Researcher: What is the target, and where does the binder sit?

Modeller: It is a sulfotransferase family protein from the Terrabacteria group. The binder, a nanobody, sits on helices and loops bearing aromatic, polar and charged side chains. All structures and outcomes here are predictions, with no binding measurements behind them.

Researcher: The target sequence is: MPDFLIIGTQKGGTTSLYNYLIQHPQILPASQKEVHFFDLKFHHGIDWYRQQFPPRESNPLMLTGEASPYYLFHPLVPHRVKELFPQVKLIVLLRNPVERAWSHYNHEVRWGFETLSFAEAIAQEPARLAGEVEKMWDDPNYYSYNHQHYTYLSRGMYGNQLKSWMELFPKEQFLIRSSEAFYANPAAILSETLAFLGLPLMEIADYPKYNAGEYATLPEGLQSTLNQYFQPHNQHLLDEFSLNFSWD

The starting nanobody is: QWQLVESGGGLVQAGGSLRLSCTASGFIFSHYRMGWYRQTAGNEREWVAFILTPKYAKYADSVEGRFTISRDNAKNTVYLQMNSLKPEDTAVYYCAADRDPDDHPDGYDYWGQGTPVTVSS

Predicted complex (target, then binder):
């Protein structure tokens, strides 16, 4: 039974943060980092999900959790989590949405899900996504391949994602940090996360990046276009949720 | 309704080869991760291989280099080419499919009925 969930964002450093957290002596790891219960495997039922966590009846001081970064973006997940775990602590890393989209695209190309160029893929995103969210609402068992794989820009629209979650959970149940602050000082973000979980502080010897990929930098012309595209959405996000980081 | 049908099992001498097939229906095949498992009497099912996309497949250590998984999305079929077979490869082989096309070794949604393979010494 999870005490915490790292819910997003995809390509925001969630694997690294989870791997640092599970080194804490009071954190028991789930069966795997990305359990994907609330987004992809909900039809397996709650008993399947419980089996992904170690038994802890004799250890009330121990915490457990998982990191499934598609949770933040999936339209049904906030309601599913609220119904089953209304007290769960929610951890979010938000990355510059241009950098997130580029990392996401390169991931999908590397594993063979994407065959379009980046410019073509983002141009096609509205068509690929058309009607998918409606289908997901209409049939809870509907699996949207396109919503999961081809939402390079949409996943960077964090304001609507956080609004959906905060309509159901009080802000005190969230820890929201920038991926850039995490990359610059992982020890500081780890310490803040442990404090948020109510756990003793811990230092670890090394902070390796997990799931780091090597890929070219985004061409500057396209980067400038996407920076302009996201800028008003980023400003609104930071103002509405009183967040104090910037992606310029 | 969904269906997974394995075929191609049988008896073969050690050092020989077999090609297993699994034909799928009732879901969008190209959107699913496909996998193969095997089970010997009295033991848990053992993972053999999975394939996400034509570019990405993974193998258990015991079969890597000898077995090749592939898929033909036009025929809704996944294959397991088994070469250099050993008596310890004797098992019932099961096809599996999962809605989650990410690289996760568990959580398969659908299972076939199995096809037996016997490798004689």
């Amino acid at each position: 039974m999870p005490d915490f969930l790292i819910i997003g964002t995809q390509k925001g450093g969630t694997t690294s943060l989870y791997n640092y957290l599970i080194q804490h002596p009071q954190i028991l790891p789930a069966s795997q980092k990305e359990v994907h219960f609330f987004d992809l495997k909900f039809h397996h039922g709650i008993d399947w999900y419980r089996q992904q966590f170690p038994p802890r009846e004799s250890n009330p001081l121990m915490l457990t959790g998982e990191a499934s970064p598609y949770y933040l973006f999936h339209p049904l997940v906030p309601h599913r989590v609220k119904e089953l775990f209304p007290q769960v602590k929610l951890i979010v890393l938000l990355r510059n949405p241009v950098e997130r989209a580029w990392s996401h695209y390169n991931h999908e190309v590397r594993w063979g899900f994407e065959t379009l160029s980046f410019a073509e893929a983002i141009a096609q995103e509205p068509a690929r996504l058309a009607g998918e969210v409606e289908k997901m609402w209409d049939d809870p068992n509907y699996y949207s391949y396109n919503h999961q794989h081809y939402t390079y820009l949409s996943r960077g629209m964090y304001g609507n994602q956080l609004k959906s979650w905060m309509e159901l959970f009080p802000k005190e149940q969230f820890l929201i940090r920038s991926s850039e602050a995490f990359y610059a000082n992982p020890a500081a973000i780890l310490s803040e996360t442990l404090a948020f979980l109510g756990l003793p502080l811990m230092e670890i010897a090394d902070y390796p990046k997990y799931n780091a990929g090597e890929y070219a930098t985004l061409p500057e012309g396209l980067q400038s276009t996407l920076n302009q595209y996201f800028q008003p959405h980023n400003q609104h996000l930071l103002d509405e949720f009183s967040l104090n980081f910037s992606w310029d | 309704q969904w269906q997974l049908v394995e075929s191609g099992g049988g008896l073969v001498q050690a050092g020989g080869s077999l090609r297993l097939s699994c034909t799928a229906s009732g879901f969008i095949f190209s959107h699913y991760r496909m996998g193969w498992y095997r089970q010997t009497a009295g033991n848990e099912r053992e993972w053999v291989a999975f394939i996400l996309t034509p570019k990405y497949a993974k193998y258990a250590d015991s079969v890597e280099g000898r077995f090749t998984i592939s898929r033909d999305n036009a025929k809704n079929t996944v294959y397991l080419q088994m070469n250099s077979l050993k008596p310890e490869d004797t098992a019932v082989y099961y096809c599996a499919a999962d809605r989650d096309p990410d690289d996760h070794p568990d959580g398969y949604d659908y299972w076939g009925q199995g096809t037996p393979v016997t490798v004689s010494s």

Numbering is sequential along each chain, not by an antibody scheme, and the parent is the best design so far. Does the R99G+P101N variant, in CDR3, weaken or strengthen the association?

Modeller: It greatly weakens the predicted association. The parent's R99 rests against target H43 and Y143, with hydrogen bonds to N141 and Y143, while P101 grazes target Q148 and H149. The variant has no reliable placement, and this pair alone cannot tell us which swap is responsible.

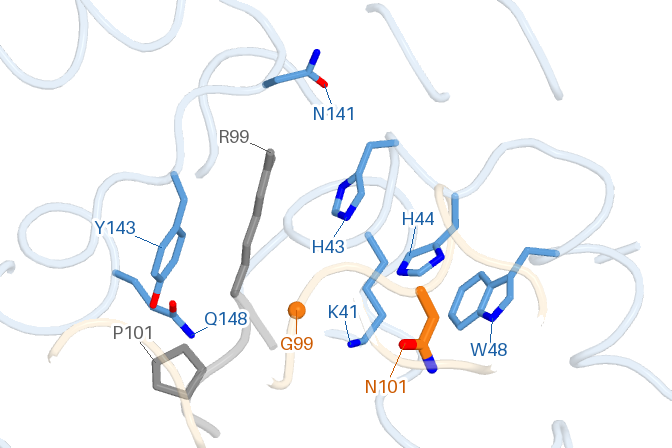
R99G+P101N is overlaid on the parent's pose near target H43, N141, Y143 and Q148, with old side chains gray, new ones orange and target residues blue. Dashes in these pictures mark polar contacts in a single prediction; the text goes by what most predictions agree on, which may be fewer bonds.

Researcher: Is P101L+Y108S harmful or helpful?

Modeller: Harmful, the prediction suggests. Leucine reaches target F113, Y145 and H149, and position 108 still only skims target H44. However, binder G107 loses its backbone hydrogen bond to target K41, so the added packing may come at the cost of shifting CDR3.

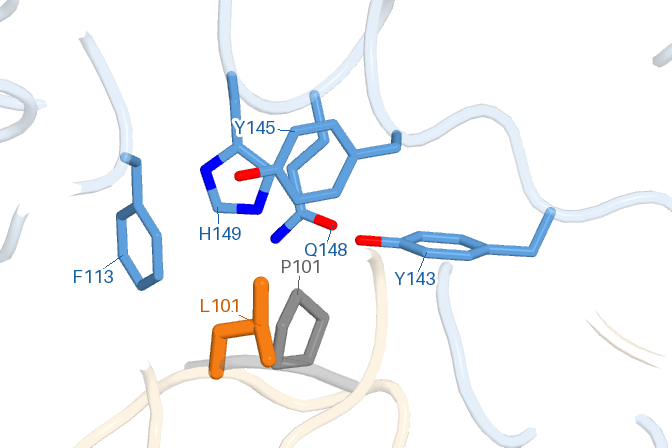
P101L is shown with target F113, Y145 and H149.

Researcher: True or false: R99S would boost affinity.

Modeller: False; predicted affinity drops sharply, and no dependable pose remains. Serine is probably too short to replace arginine's packing against target H43 and Y143 or its hydrogen bond to the N141 backbone. Losing arginine could therefore also explain R99G+P101N.

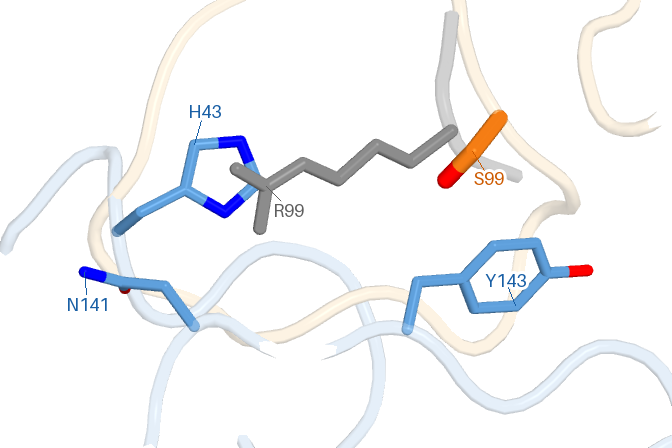
R99S is overlaid on the parent's pose beside target H43, N141 and Y143.

Researcher: Does T53E+P101I make this a weaker binder?

Modeller: Yes, far weaker in the prediction, with no settled pose. In CDR2, T53 hydrogen-bonds to the backbone of target W111 and lies against G112 and F113. A longer, charged glutamate may fit poorly there, though replacing P101 could also contribute.

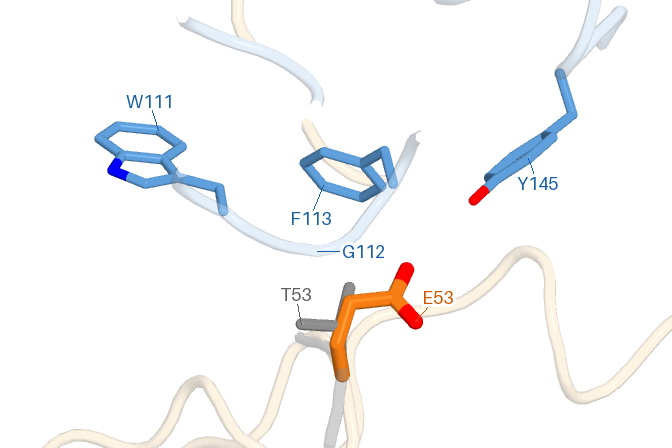
T53E is overlaid on the parent's pose near target W111, G112 and F113.

Researcher: Any binding benefit from H31I+H104Q?

Modeller: None. It's a large predicted liability. H31, in CDR1, leans on target Y145, while H104, in CDR3, brushes target Q32 and E34. The variant cannot be placed with confidence. Losing a ring against Y145 may matter, but neither swap is isolated.

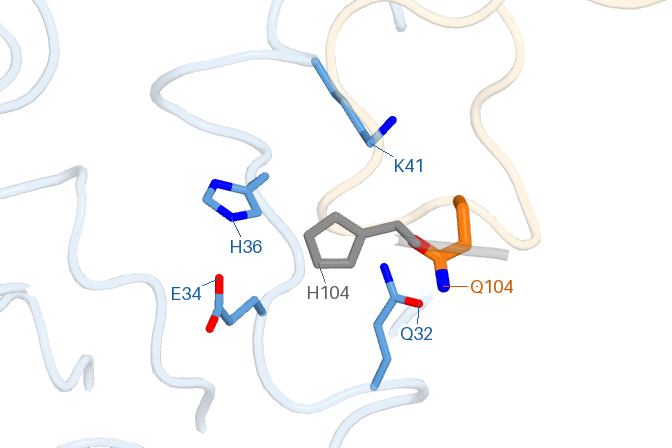
H104Q is overlaid on the parent's pose near target Q32 and E34.

Researcher: Can the D102Q+H104Y variant out-bind the parent?

Modeller: No, the prediction is about a tie, so the parent stays. Binder D102 sits near target E34, another negative charge. Glutamine removes that pairing and meets target H36, while Y104 settles against target Q32. These closer contacts bring no clear net gain.

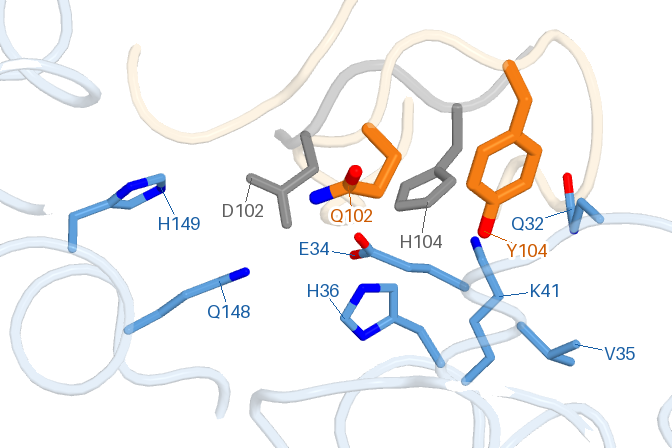
D102Q+H104Y is shown with target Q32, E34 and H36.

Researcher: Does D102T weaken or strengthen the association?

Modeller: It strengthens the modelled association, and this variant becomes the parent. Threonine only lightly touches target Q32, E34 and H36. The gain comes even though binder D100 loses its salt bridge to target K41, and D109 its hydrogen bond to target H44. Relief of repulsion from E34 is plausible, but D102Q also removes the charge, so size or the accompanying H104Y may matter too.

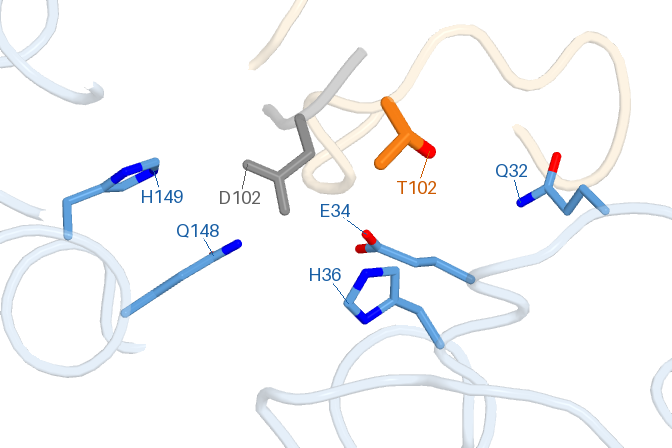
D102T is shown with target Q32, E34 and H36.

Researcher: Is R33K+D103L harmful or helpful?

Modeller: Helpful, going by the prediction, and both swaps carry forward. Position 33, in CDR1, has no persistent target contact with either side chain, and position 103, in CDR3, just grazes target Q32 before and after. The salt bridge from binder D100 to target K41 returns, but the swapped residues' own contacts don't explain the gain.

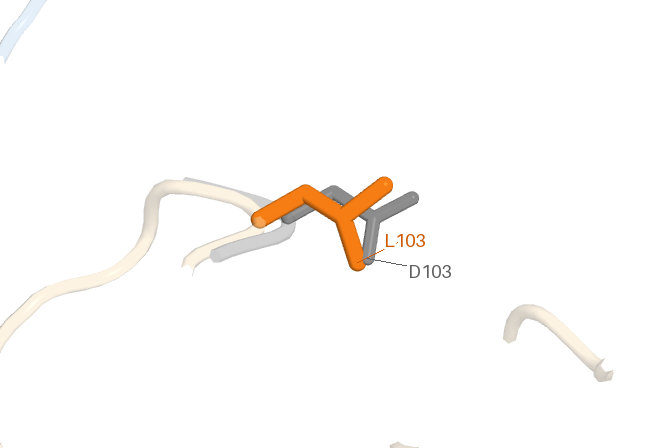
D103L is shown with no target residue near enough to draw.

Researcher: True or false: G107A would boost affinity.

Modeller: False; computed affinity stays about level, and the parent keeps glycine. The G107 backbone hydrogen-bonds to target K41 and H44. Alanine keeps the K41 bond, loses the H44 bond and adds packing against target K41 and W48, possibly an even trade.

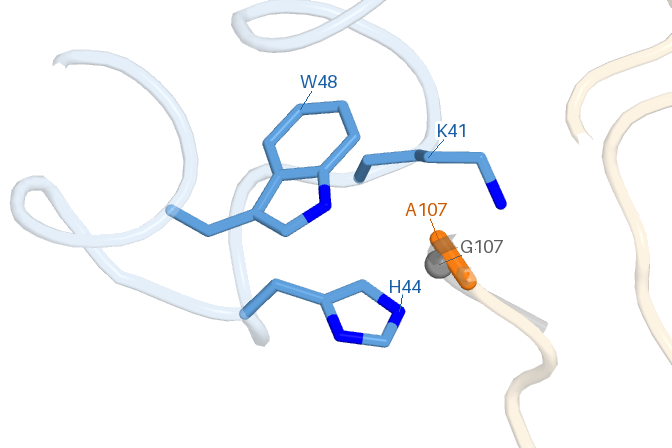
G107A is shown with target K41, H44 and W48.

Researcher: Does D100N+P101I make this a weaker binder?

Modeller: Yes, it is predicted to be weaker. D100 contacts target H36 and L40 and forms a salt bridge with K41, whereas neutral asparagine merely rests against K41. I101 exchanges proline's light contacts for packing against target W111. Losing proline's rigidity may unsettle the loop, but the two effects cannot be separated.

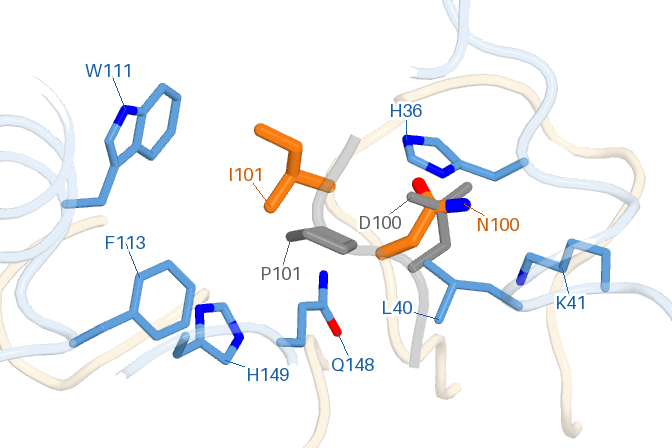
D100N+P101I is shown with target H36, L40, K41 and W111.

Researcher: Any binding benefit from P101R+D109S?

Modeller: None; expected binding is far poorer. Arginine presses against target Q148 and H149, which proline only skims, and S109 keeps the hydrogen bond to target H43. Binder R99 loses contact with target L40, but these modest changes don't readily explain so large a drop.

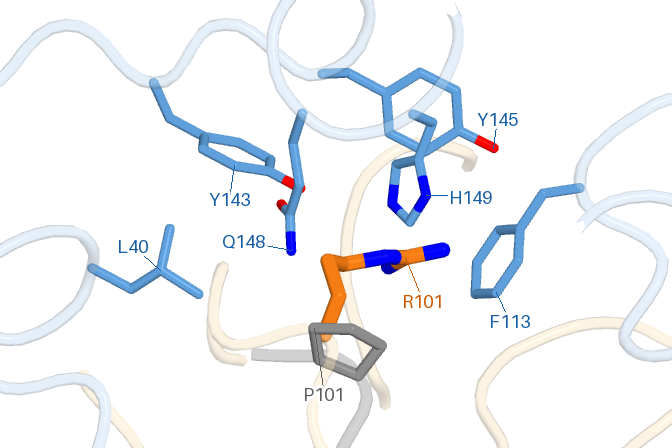
P101R is shown with target L40, Q148 and H149.

Researcher: Can the P101Y+H104L variant out-bind the parent?

Modeller: No, its predicted binding falls short. In this parent, H104 hydrogen-bonds to target Q32 and lies against Q32 and K41. Neither new side chain holds a lasting target contact, and binder D100 loses its salt bridge. Leucine's lack of a polar group, a reshaped loop, or both may be responsible.

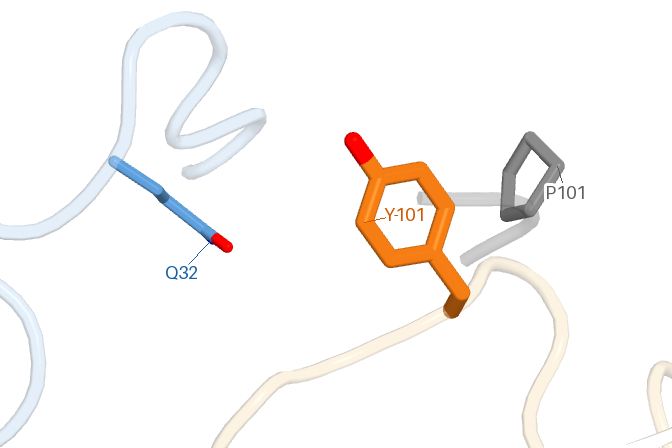
P101Y is shown with target Q32, the parent overlaid on the variant's pose.

Researcher: Does the Y32S+D109G variant weaken or strengthen the association?

Modeller: It weakens it severely in the prediction, leaving no trustworthy pose. Y32, in CDR1, sits against target Y143, and D109 hydrogen-bonds to target H43. The swaps remove both an aromatic ring and a hydrogen-bonding side chain, and glycine may also loosen CDR3.

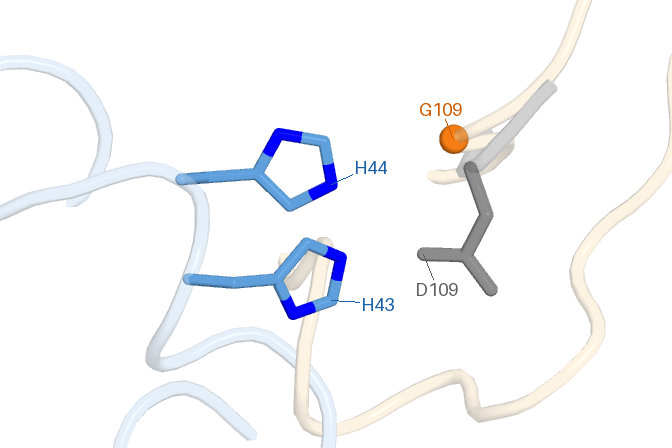
D109G is overlaid on the parent's pose beside target H43 and H44.

Researcher: Is H31F+K55D harmful or helpful?

Modeller: Very harmful, as modelled, and the variant's placement is uncertain. H31 contacts target Y145, while K55, in CDR2, brushes target V109, W111 and G112. Phenylalanine keeps a ring but lacks histidine's polar nitrogens, and aspartate reverses lysine's charge. Either could be the problem.

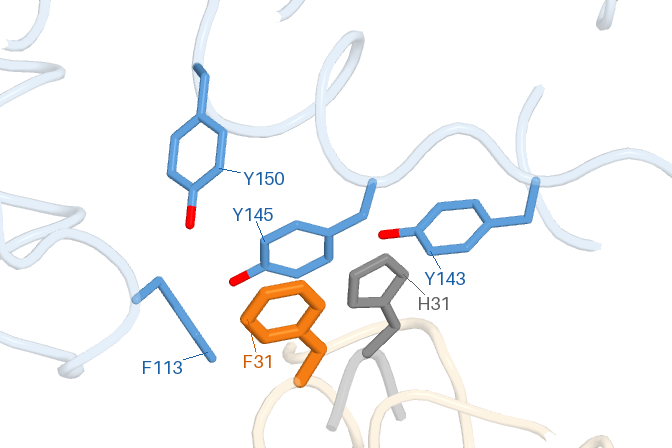
H31F is shown with target F113, Y143, Y145 and Y150.

Researcher: True or false: L52F+D100S would boost affinity.

Modeller: True, predicted affinity goes up, and both swaps are kept. In CDR2, F52 meets target F113 as leucine does, perhaps with a better fit between aromatic rings. S100 gives up the salt bridge and only skims target H36, L40 and K41.

Elsewhere, binder K55 gains packing against target W111, Y56 against target F113, and D109 regains its bond to target H44. Binder Y32 and R99 lose their contacts with target Y143 and L40, respectively. Neither swap can take the credit alone.

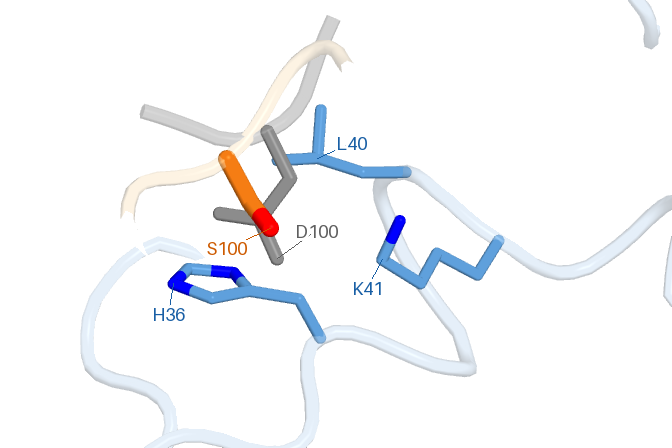
D100S is shown with target H36, L40 and K41.

Researcher: Which design ranks highest overall?

Modeller: The variant carrying R33K+L52F+D100S+D102T+D103L, which is predicted to bind far better than the start and has a confidently modelled interface. Its sequence is: QWQLVESGGGLVQAGGSLRLSCTASGFIFSHYKMGWYRQTAGNEREWVAFIFTPKYAKYADSVEGRFTISRDNAKNTVYLQMNSLKPEDTAVYYCAADRSPTLHPDGYDYWGQGTPVTVSS

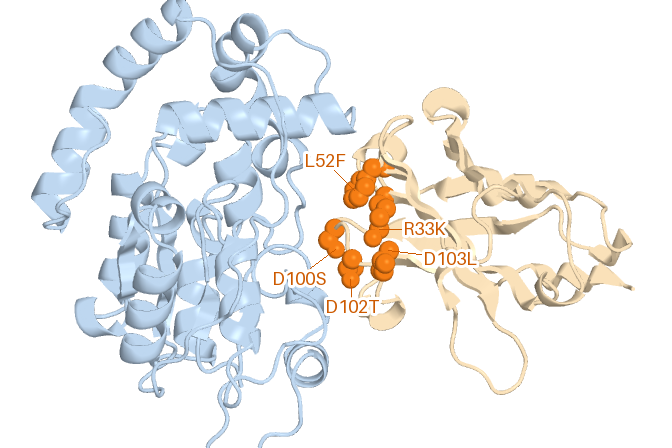
The final complex is shown with the target pale blue, the binder pale orange and side chains that differ from the start as orange spheres.

Researcher: What does this target want from a binder?

Modeller: The predictions favor arginine at binder position 99, against target Y143, most clearly, since serine there is very costly by itself. They also favor covering the target's aromatic patch, with binder H31 against Y145 and binder F52, T53, K55 and Y56 around W111, G112 and F113. Small, polar T53 supplies a hydrogen bond to the target backbone.

On the polar side, binder D98 forms a salt bridge with target K41, and D109 hydrogen-bonds to target H43 and H44. The binder backbone at D106 and G107 bonds to target W48 and K41, respectively. Near target Q32 and E34, neutral threonine is preferred to aspartate at binder position 102, and it ends up hydrogen-bonded to Q32, with binder H104 alongside. The salt bridge from position 100 is dispensable, at least together with L52F.

The predictions argue against shortening R99 and, less directly, against replacing H31, T53, P101 or D109 or making position 55 acidic, since those changes appear only in pairs. Every variant lacking P101 fares worse, even when the replacement touches more of the target, so preserving the shape of CDR3 may count for more than adding contacts.